# Nanobody substitutions against an Ammoniphilus oxidoreductase domain

The target is an oxidoreductase molybdopterin-binding domain-containing protein from an unclassified Ammoniphilus, possibly just one domain of it.

Target sequence: MDWKLCITDPSQEKRIISLEDMERWKDASVPVEDVVPGKQAEAVYLKKIFEELNIPMKNFTQAKVEAEDGFSQQVDRENLETSFLVYKQKGELLTKGFPARLYVPSAPDCLNVKSVVLIELN

Starting nanobody, numbered sequentially along the chain: DVQLVESGGGLVQPGGSLRLSCAASGDILMILSMGWYRQAPGKQRELVATISLSGSIKYADSVKGRFTISRDNAKNTVYLQMNSLRPEDTAVYYCNARVITDNPPSTDYWGQGTLVTVSS

Backbone model:
């Protein structure tokens, strides 16, 4: 499988995130055990991705998160502050939820989206 | 711009086999899914098979066990192996791809279609 994830910034420029990017940006401090109990998982905060792409969070108010099957979910900026993408579990790329699972801990019902392929910032 | 080019259609006897190919080319950032639909004369276009970025496969019930979808990511190509063909499989087969391109929004692209005729 070819690992890719697309971010559309507020100016509508599309940015492709690679597996190499995620490996560079992964953060051991992400609280993955809250959502993947008893398993090692590797994750990246969305705000880290925005920082690396030079997209200030003040430049948008929400994100539309789209899954590979066309399911989408709107997430307000305030809930994105602690949101993260899990892209590996037990040292392997995800089979369930590939390429990545978004978790939104601060949203009601601990919102998560499997198989995220596109995030549009507005 | 995105182009889908199908090949492999033709005339075949009942019980026979054909392999369809569809290659996607153009300004493609990501392919989210590829698949095959078919349309028989006087009928609505119907799903035959799809394969997603993650490798999830879906088949129409009418072809399950007889048709196999596969892909070659290096070539942006999807294949449909059609075995045990029946006269009711006669249709124009269309390749479909959901892609992300430079120009929003993401959209479905369709090939021009390839005719499969199953007849003695």
């Amino acid at each position: 499988m070819d690992w890719k994830l697309c971010i559309t910034d507020p100016s509508q420029e599309k940015r492709i995130i690679s597996l190499e990017d995620m490996e560079r940006w992964k953060d051991a401090s992400v609280p993955v055990e809250d959502v993947v109990p008893g398993k090692q998982a590797e994750a990246v905060y969305l705000k880290k991705i925005f920082e690396e792409l030079n997209i200030p969070m003040k430049n948008f108010t929400q994100a539309k998160v789209e899954a590979e099957d066309g399911f989408s979910q709107q997430v307000d900026r305030e809930n994105l502050e602690t949101s993260f993408l899990v892209y590996k579990q037990k040292g392997e790329l995800l089979t369930k939820g590939f390429p990545a699972r978004l978790y939104v801990p601060s949203a009601p019902d601990c919102l998560n989206v499997k198989s995220v392929v596109l995030i549009e910032l507005n | 711009d995105v182009q889908l080019v199908e090949s492999g259609g033709g005339l075949v006897q009942p019980g026979g086999s054909l392999r369809l190919s569809c290659a996607a080319s153009g300004d493609i950032l990501m392919i989210l899914s590829m698949g095959w639909y078919r349309q028989a004369p006087g009928k609505q276009r119907e799903l035959v098979a799809t394969i997603s970025l993650s490798g999830s496969i879906k088949y129409a019930d009418s072809v399950k066990g007889r048709f196999t979808i596969s892909r070659d990511n290096a070539k942006n190509t999807v294949y449909l192996q059609m075995n045990s063909l029946r006269p009711e499989d006669t249709a124009v087969y269309y390749c479909n791809a959901r892609v992300i391109t430079d120009n929003p929004p993401s959209t479905d692209y369709w090939g021009q279609g390839t005719l499969v005729t199953v007849s003695s």

All structures and binding outcomes here are computed predictions, not measurements.

## CDR1 and the neighbouring loops

What happens when the nanobody's Met30, in CDR1, changes to Leu?

Result: Predicted binding is weaker. Met30 lies against target Lys4 and Ile16, and the Leu candidate cannot be placed reliably. Methionine's flexible, unbranched chain may fit better here. The starting design remains the template, the running best on which each candidate is built.

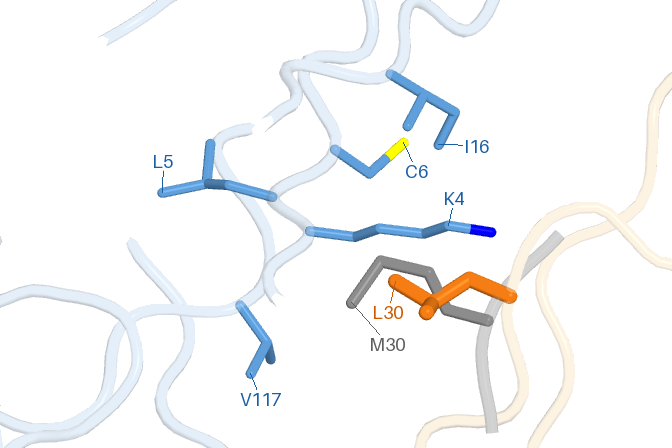
Met30 to Leu near target Lys4 and Ile16, with the old side chain gray, the new one orange and target residues blue. The close-ups each come from a single predicted structure, whose polar contacts are dashed; the text goes by what most predictions agree on, which may be fewer bonds.

How do Leu32 to Ser, Leu53 to Ile and Ile100 to Ala, one in each CDR, fare together?

Result: The candidate underperforms badly in silico, with an uncertain pose, and is dropped. Leu32 rests on target Val117 and Ile100 on target Cys6, Lys14 and Leu118, while Leu53 only grazes the surface. Lost hydrophobic bulk is a plausible cause, but no single substitution can be blamed.

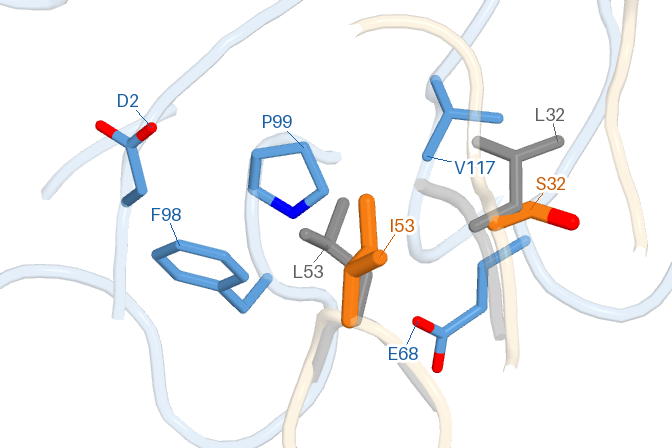
Leu53 to Ile and Leu32 to Ser, overlaid on the earlier pose near target Glu68, Phe98 and Val117.

What about Pro104 to Gln in CDR3?

Result: The substitution is predicted to be neutral, so Pro stays. Proline brushes target Gln12 and Lys14. Glutamine makes a backbone hydrogen bond to that lysine, and binder Ser106 gains a bond to target Glu66, without evident benefit.

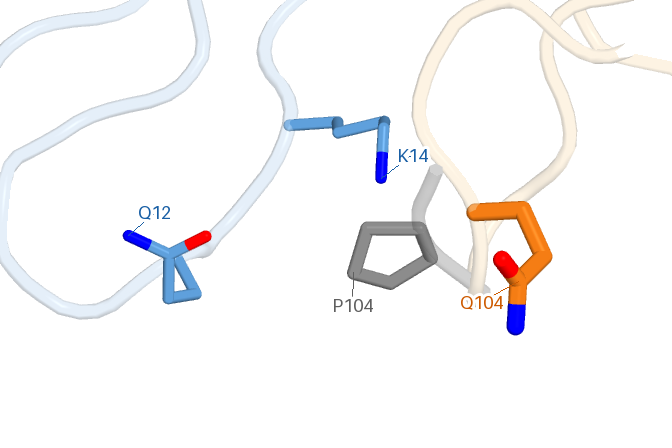
Pro104 to Gln beside target Gln12 and Lys14.

Does Asp102 to Tyr, also in CDR3, make a difference?

Result: Predicted binding is about the same, and Asp is retained. Both residues only skim target Lys14, which suggests this side chain matters little. In CDR1, Leu29 replaces Met30 against target Ile16 and loses its backbone bond to target Lys4.

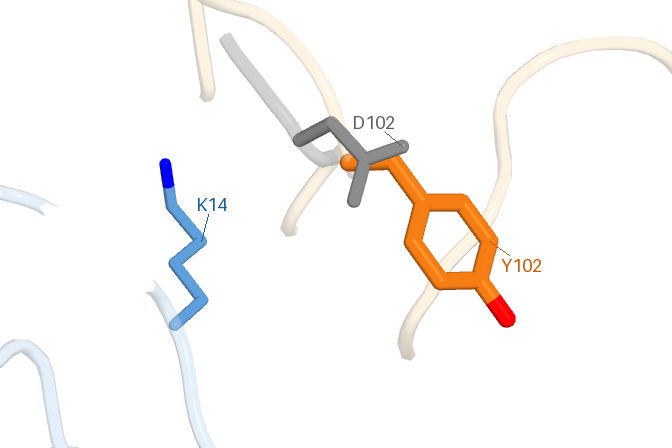
Asp102 to Tyr near target Lys14.

What comes of Leu29 to Asn and Leu32 to Asn in CDR1, with Ser106 to Gly in CDR3?

Result: The trio is predicted to be strongly deleterious and is discarded. The leucines lie against target Lys14 and Val117 respectively, while Ser106 hardly reaches target Glu66. No dependable pose emerges. Polar amides may suit the leucine sites poorly, though glycine could also loosen CDR3.

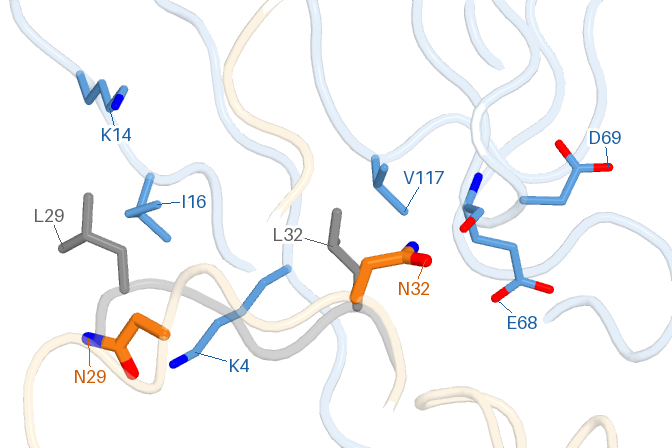
Leu29 to Asn and Leu32 to Asn, overlaid on the earlier pose near target Lys4, Lys14 and Val117.

## The CDR2 loop

How does Leu53 to Phe fare?

Result: The modelled interaction gets much stronger, making this the new template. Where leucine had only glancing contacts, phenylalanine settles against target Lys4, Phe98, Pro99 and Val117 and makes a backbone hydrogen bond to target Glu68. The broad ring probably fills a largely nonpolar patch that leucine cannot span. Binder Met30 also shifts from target Ile16 to Val117.

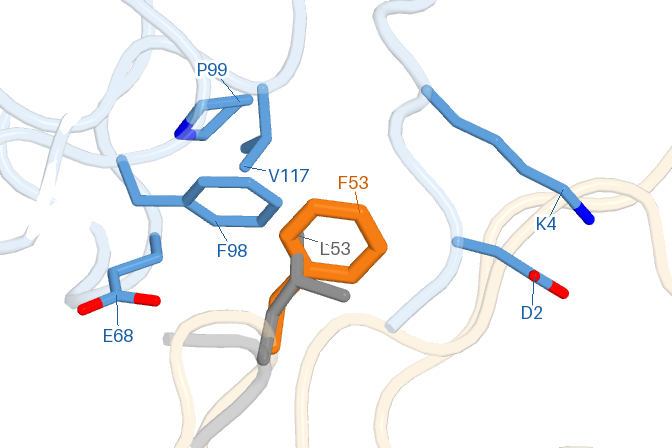
Leu53 to Phe among target Lys4, Glu68, Phe98, Pro99 and Val117.

And Ser52 to Phe, next door?

Result: This substitution is predicted to improve binding greatly and joins the template. Serine hydrogen-bonds to target Glu68, whereas phenylalanine lies across both Glu68 and Asp69. Even acidic residues offer carbon atoms to pack against, and covering them apparently outweighs the lost bond.

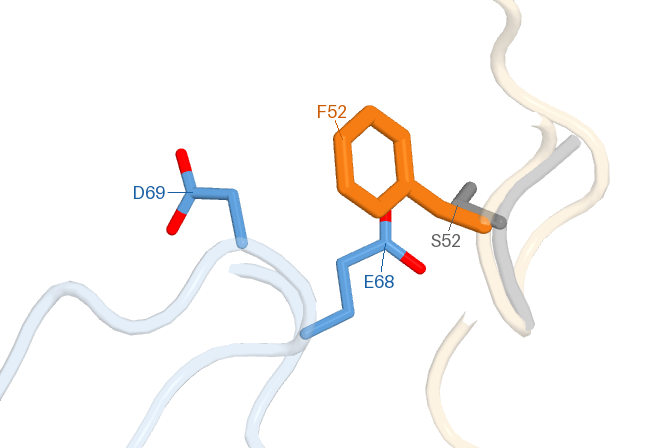
Ser52 to Phe against target Glu68 and Asp69.

What does Ser54 to Lys do?

Result: Predicted binding is far weaker, so Ser stays. Serine bonds to target Glu68 through backbone and side chain, and touches target Phe98. Lysine keeps the backbone bond and Phe98 contact, forms a salt bridge with Glu68, and bonds to target Ser115 and the Lys96 backbone. These contacts do not explain the loss, though confining a long, charged chain may be costly.

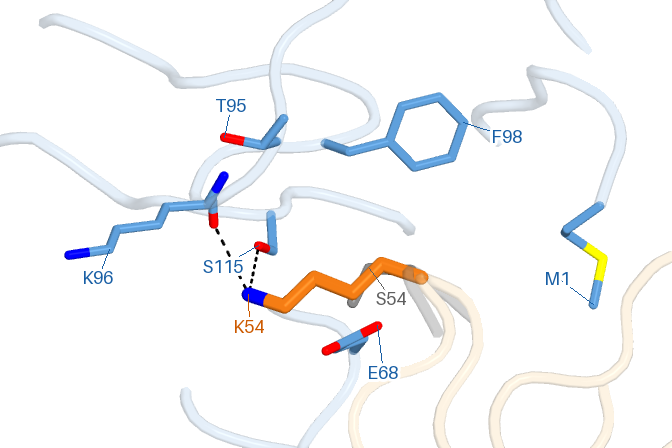
Ser54 to Lys near target Glu68, Lys96, Phe98 and Ser115.

What if Phe52 to Tyr, Phe53 to Leu and Ser54 to Val come together?

Result: The modelled interaction gets much weaker, and the template stands. All three original residues engage target Glu68, but the candidate has no trustworthy pose. Removing the ring at 53 and the hydroxyl at 54 could both hurt, and tyrosine's share is unknown.

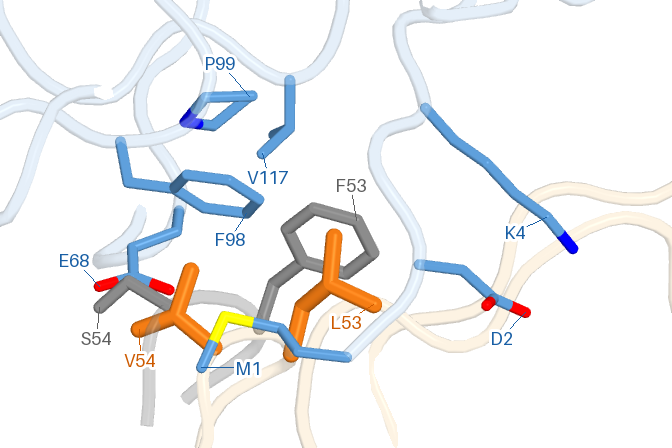
Phe53 to Leu and Ser54 to Val near target Glu68, Phe98 and Pro99.

## Across CDR3 and CDR2

Does Pro105 to Asn in CDR3 matter?

Result: It is predicted to be neutral and is not kept. Neither residue holds a lasting contact with the target, and binder Ile100 loses touch with target Leu118 at no apparent cost.

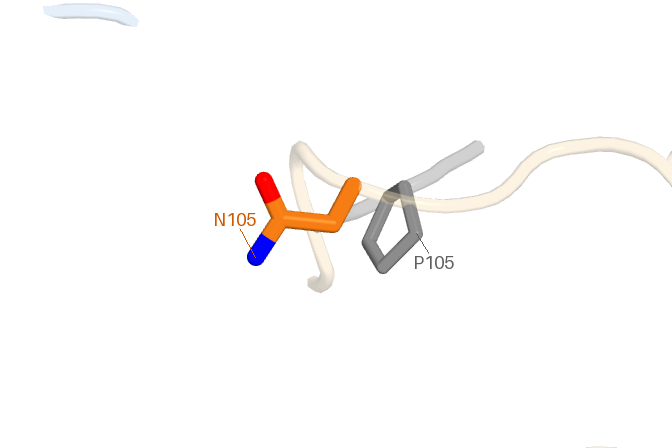
Pro105 to Asn, with no target residue close enough to draw.

What does Phe53 to Leu do alone?

Result: The reversal is predicted to impair binding, so Phe remains. Leucine keeps target Pro99 and the backbone bond to Glu68, but gives up target Lys4, Phe98 and Val117. Binder Met30 moves from Val117 to target Leu5, Cys6 and Ile16, evidently without compensating. This again points to the ring's value.

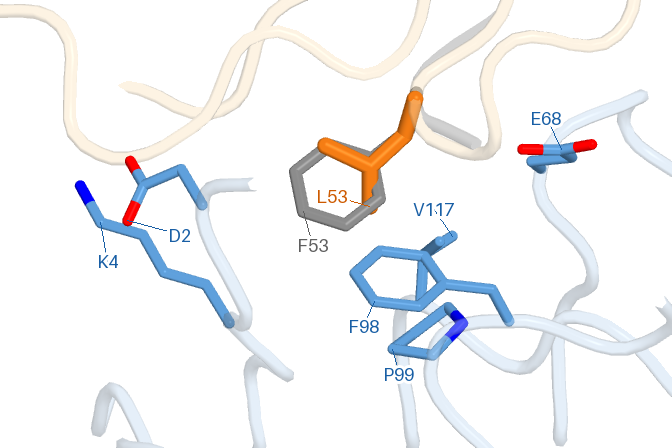
Phe53 to Leu near target Lys4, Phe98, Pro99 and Val117.

How about Leu29 to Arg, Phe53 to Ile and Arg98 to Lys, spanning the three CDRs?

Result: This candidate underperforms by a wide margin in silico and is set aside. Arg29 preserves leucine's contacts, but Ile53 rests only against target Glu68. Binder Arg98 forms a salt bridge with target Glu66 and bonds to the Glu68 backbone, and lysine sustains neither despite its charge. The losses at 53 and 98 are likely contributors, though they cannot be separated.

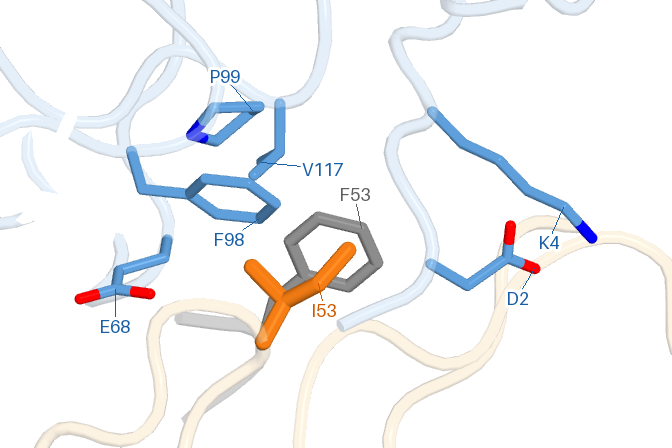
Phe53 to Ile near target Glu68, Phe98, Pro99 and Val117.

What is the effect of Ile100 to Trp in CDR3?

Result: Predicted binding is much weaker, and Ile stays. Tryptophan retains target Cys6, Lys14 and Leu118 and adds Ile16, so lost contacts are not the explanation. Its large ring may simply sit awkwardly against these target strands.

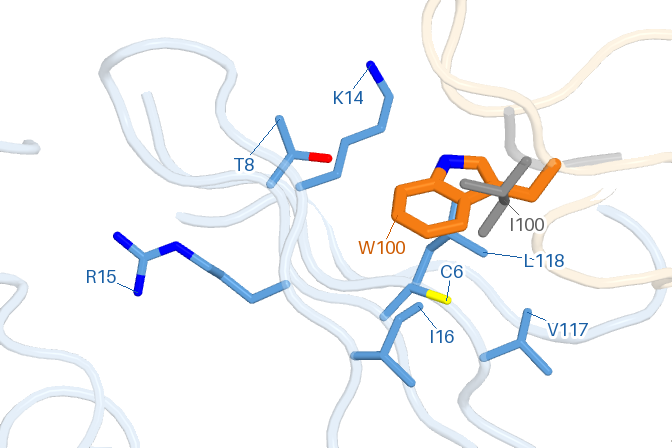
Ile100 to Trp among target Cys6, Lys14, Ile16 and Leu118.

And Arg98 to Phe in the same loop?

Result: The substitution is predicted to be deleterious and is left out. Arginine's links to target Glu66 and Glu68 vanish with nothing stable in their place, and binder Ile100 slips off target Cys6 and Leu118. As lysine also fails to hold these links, arginine's reach and multiple hydrogen-bond donors probably matter.

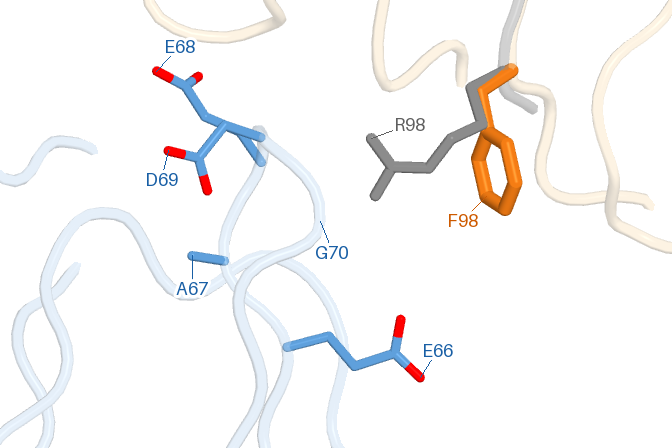
Binder Arg98 to Phe beside target Glu66, Glu68 and Asp69.

What follows from Ser56 to His in CDR2, with Pro104 to Arg and Pro105 to Asn in CDR3?

Result: The combination outperforms the template in silico and replaces it. His56 and Arg104, like their predecessors, only brush target Glu68 and Lys14 respectively. Asn105 now hydrogen-bonds to target Thr8 and Glu120 and touches Leu118, while binder Ser106 bonds to target Glu66 and Arg98 reaches target Asp69. Asn105 alone was neutral, so the gain belongs to the set. Perhaps replacing both prolines lets the loop settle differently.

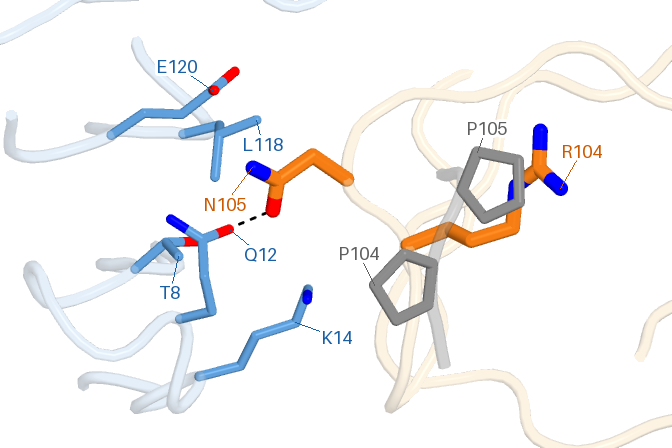
Pro105 to Asn and Pro104 to Arg near target Thr8, Lys14 and Glu120, with the old binder overlaid on the new pose.

## Aliphatic side chains in CDR3 and CDR1

What happens with Ile100 to Val?

Result: Predicted binding holds roughly steady, and the template keeps Ile. The shorter valine retains target Lys14 but not Cys6 or Leu118, and binder Arg98 leaves target Asp69. Position 100 seems to tolerate slight trimming better than a large ring.

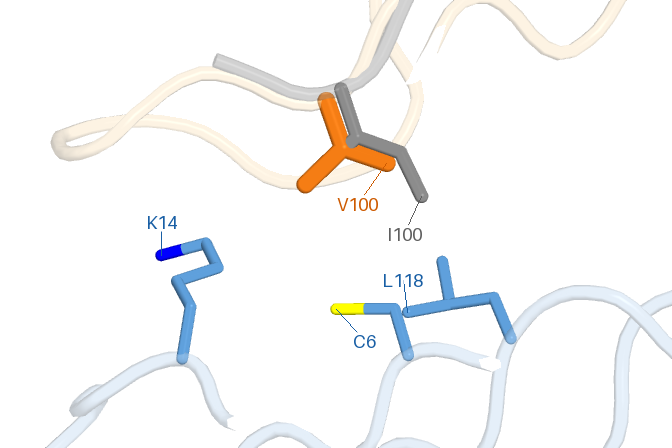
Ile100 to Val near target Cys6, Lys14 and Leu118.

How does Leu32 to Ile in CDR1 compare?

Result: The swap is predicted to be neutral and is not adopted. Isoleucine keeps target Val117 and adds Glu68. Binder Leu29 gains a backbone bond to target Lys4, while Arg98 loses target Asp69. Either hydrophobic isomer appears adequate.

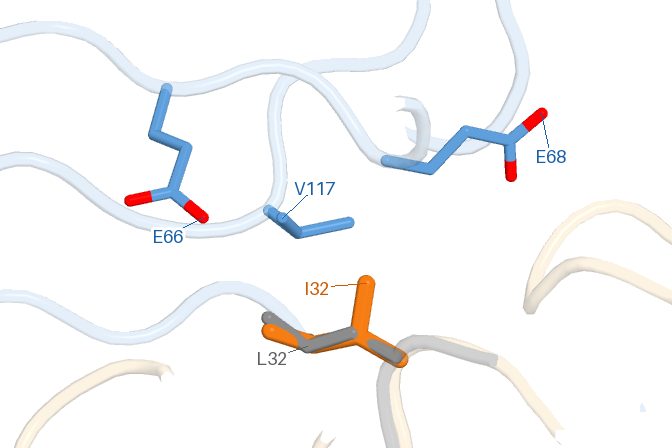
Leu32 to Ile near target Glu68 and Val117.

## What this target wants

The best design carries Ser52 to Phe, Leu53 to Phe, Ser56 to His, Pro104 to Arg and Pro105 to Asn. Its interface is modelled with confidence, and its predicted binding is far stronger than the starting nanobody's.

Final sequence: DVQLVESGGGLVQPGGSLRLSCAASGDILMILSMGWYRQAPGKQRELVATIFFSGHIKYADSVKGRFTISRDNAKNTVYLQMNSLRPEDTAVYYCNARVITDNRNSTDYWGQGTLVTVSS

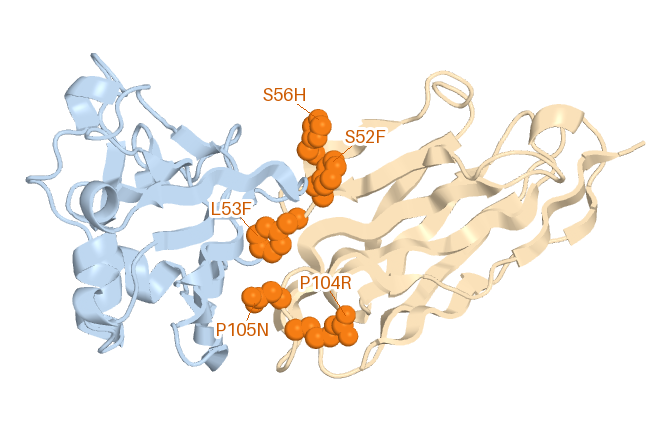
The final complex, with the target pale blue, the binder pale orange and side chains that differ from the start as orange spheres.

The predictions most clearly favor two aromatic rings in CDR2: Phe52 over target Glu68 and Asp69, and Phe53 against target Lys4, Phe98, Pro99 and Val117. Beside them, they favor a small Ser54 bonding to target Glu68, and in CDR3 an Arg98 paired with target Glu66.

Moderate hydrophobic side chains complete the modelled interface: Leu at 29, Met at 30, Leu or Ile at 32, and Ile or Val at 100. Asn105 reaches target Thr8 and Glu120, but is favored only as part of the set with His56 and Arg104.

The predictions disfavor Leu at 30 or 53, Lys at 54, Phe at 98 and Trp at 100. Polar replacements at 29 and 32 also look risky, though they appear only in combinations. Extra contacts are no guarantee: Lys54 and Trp100 both touch more of the target, yet sharply weaken predicted binding.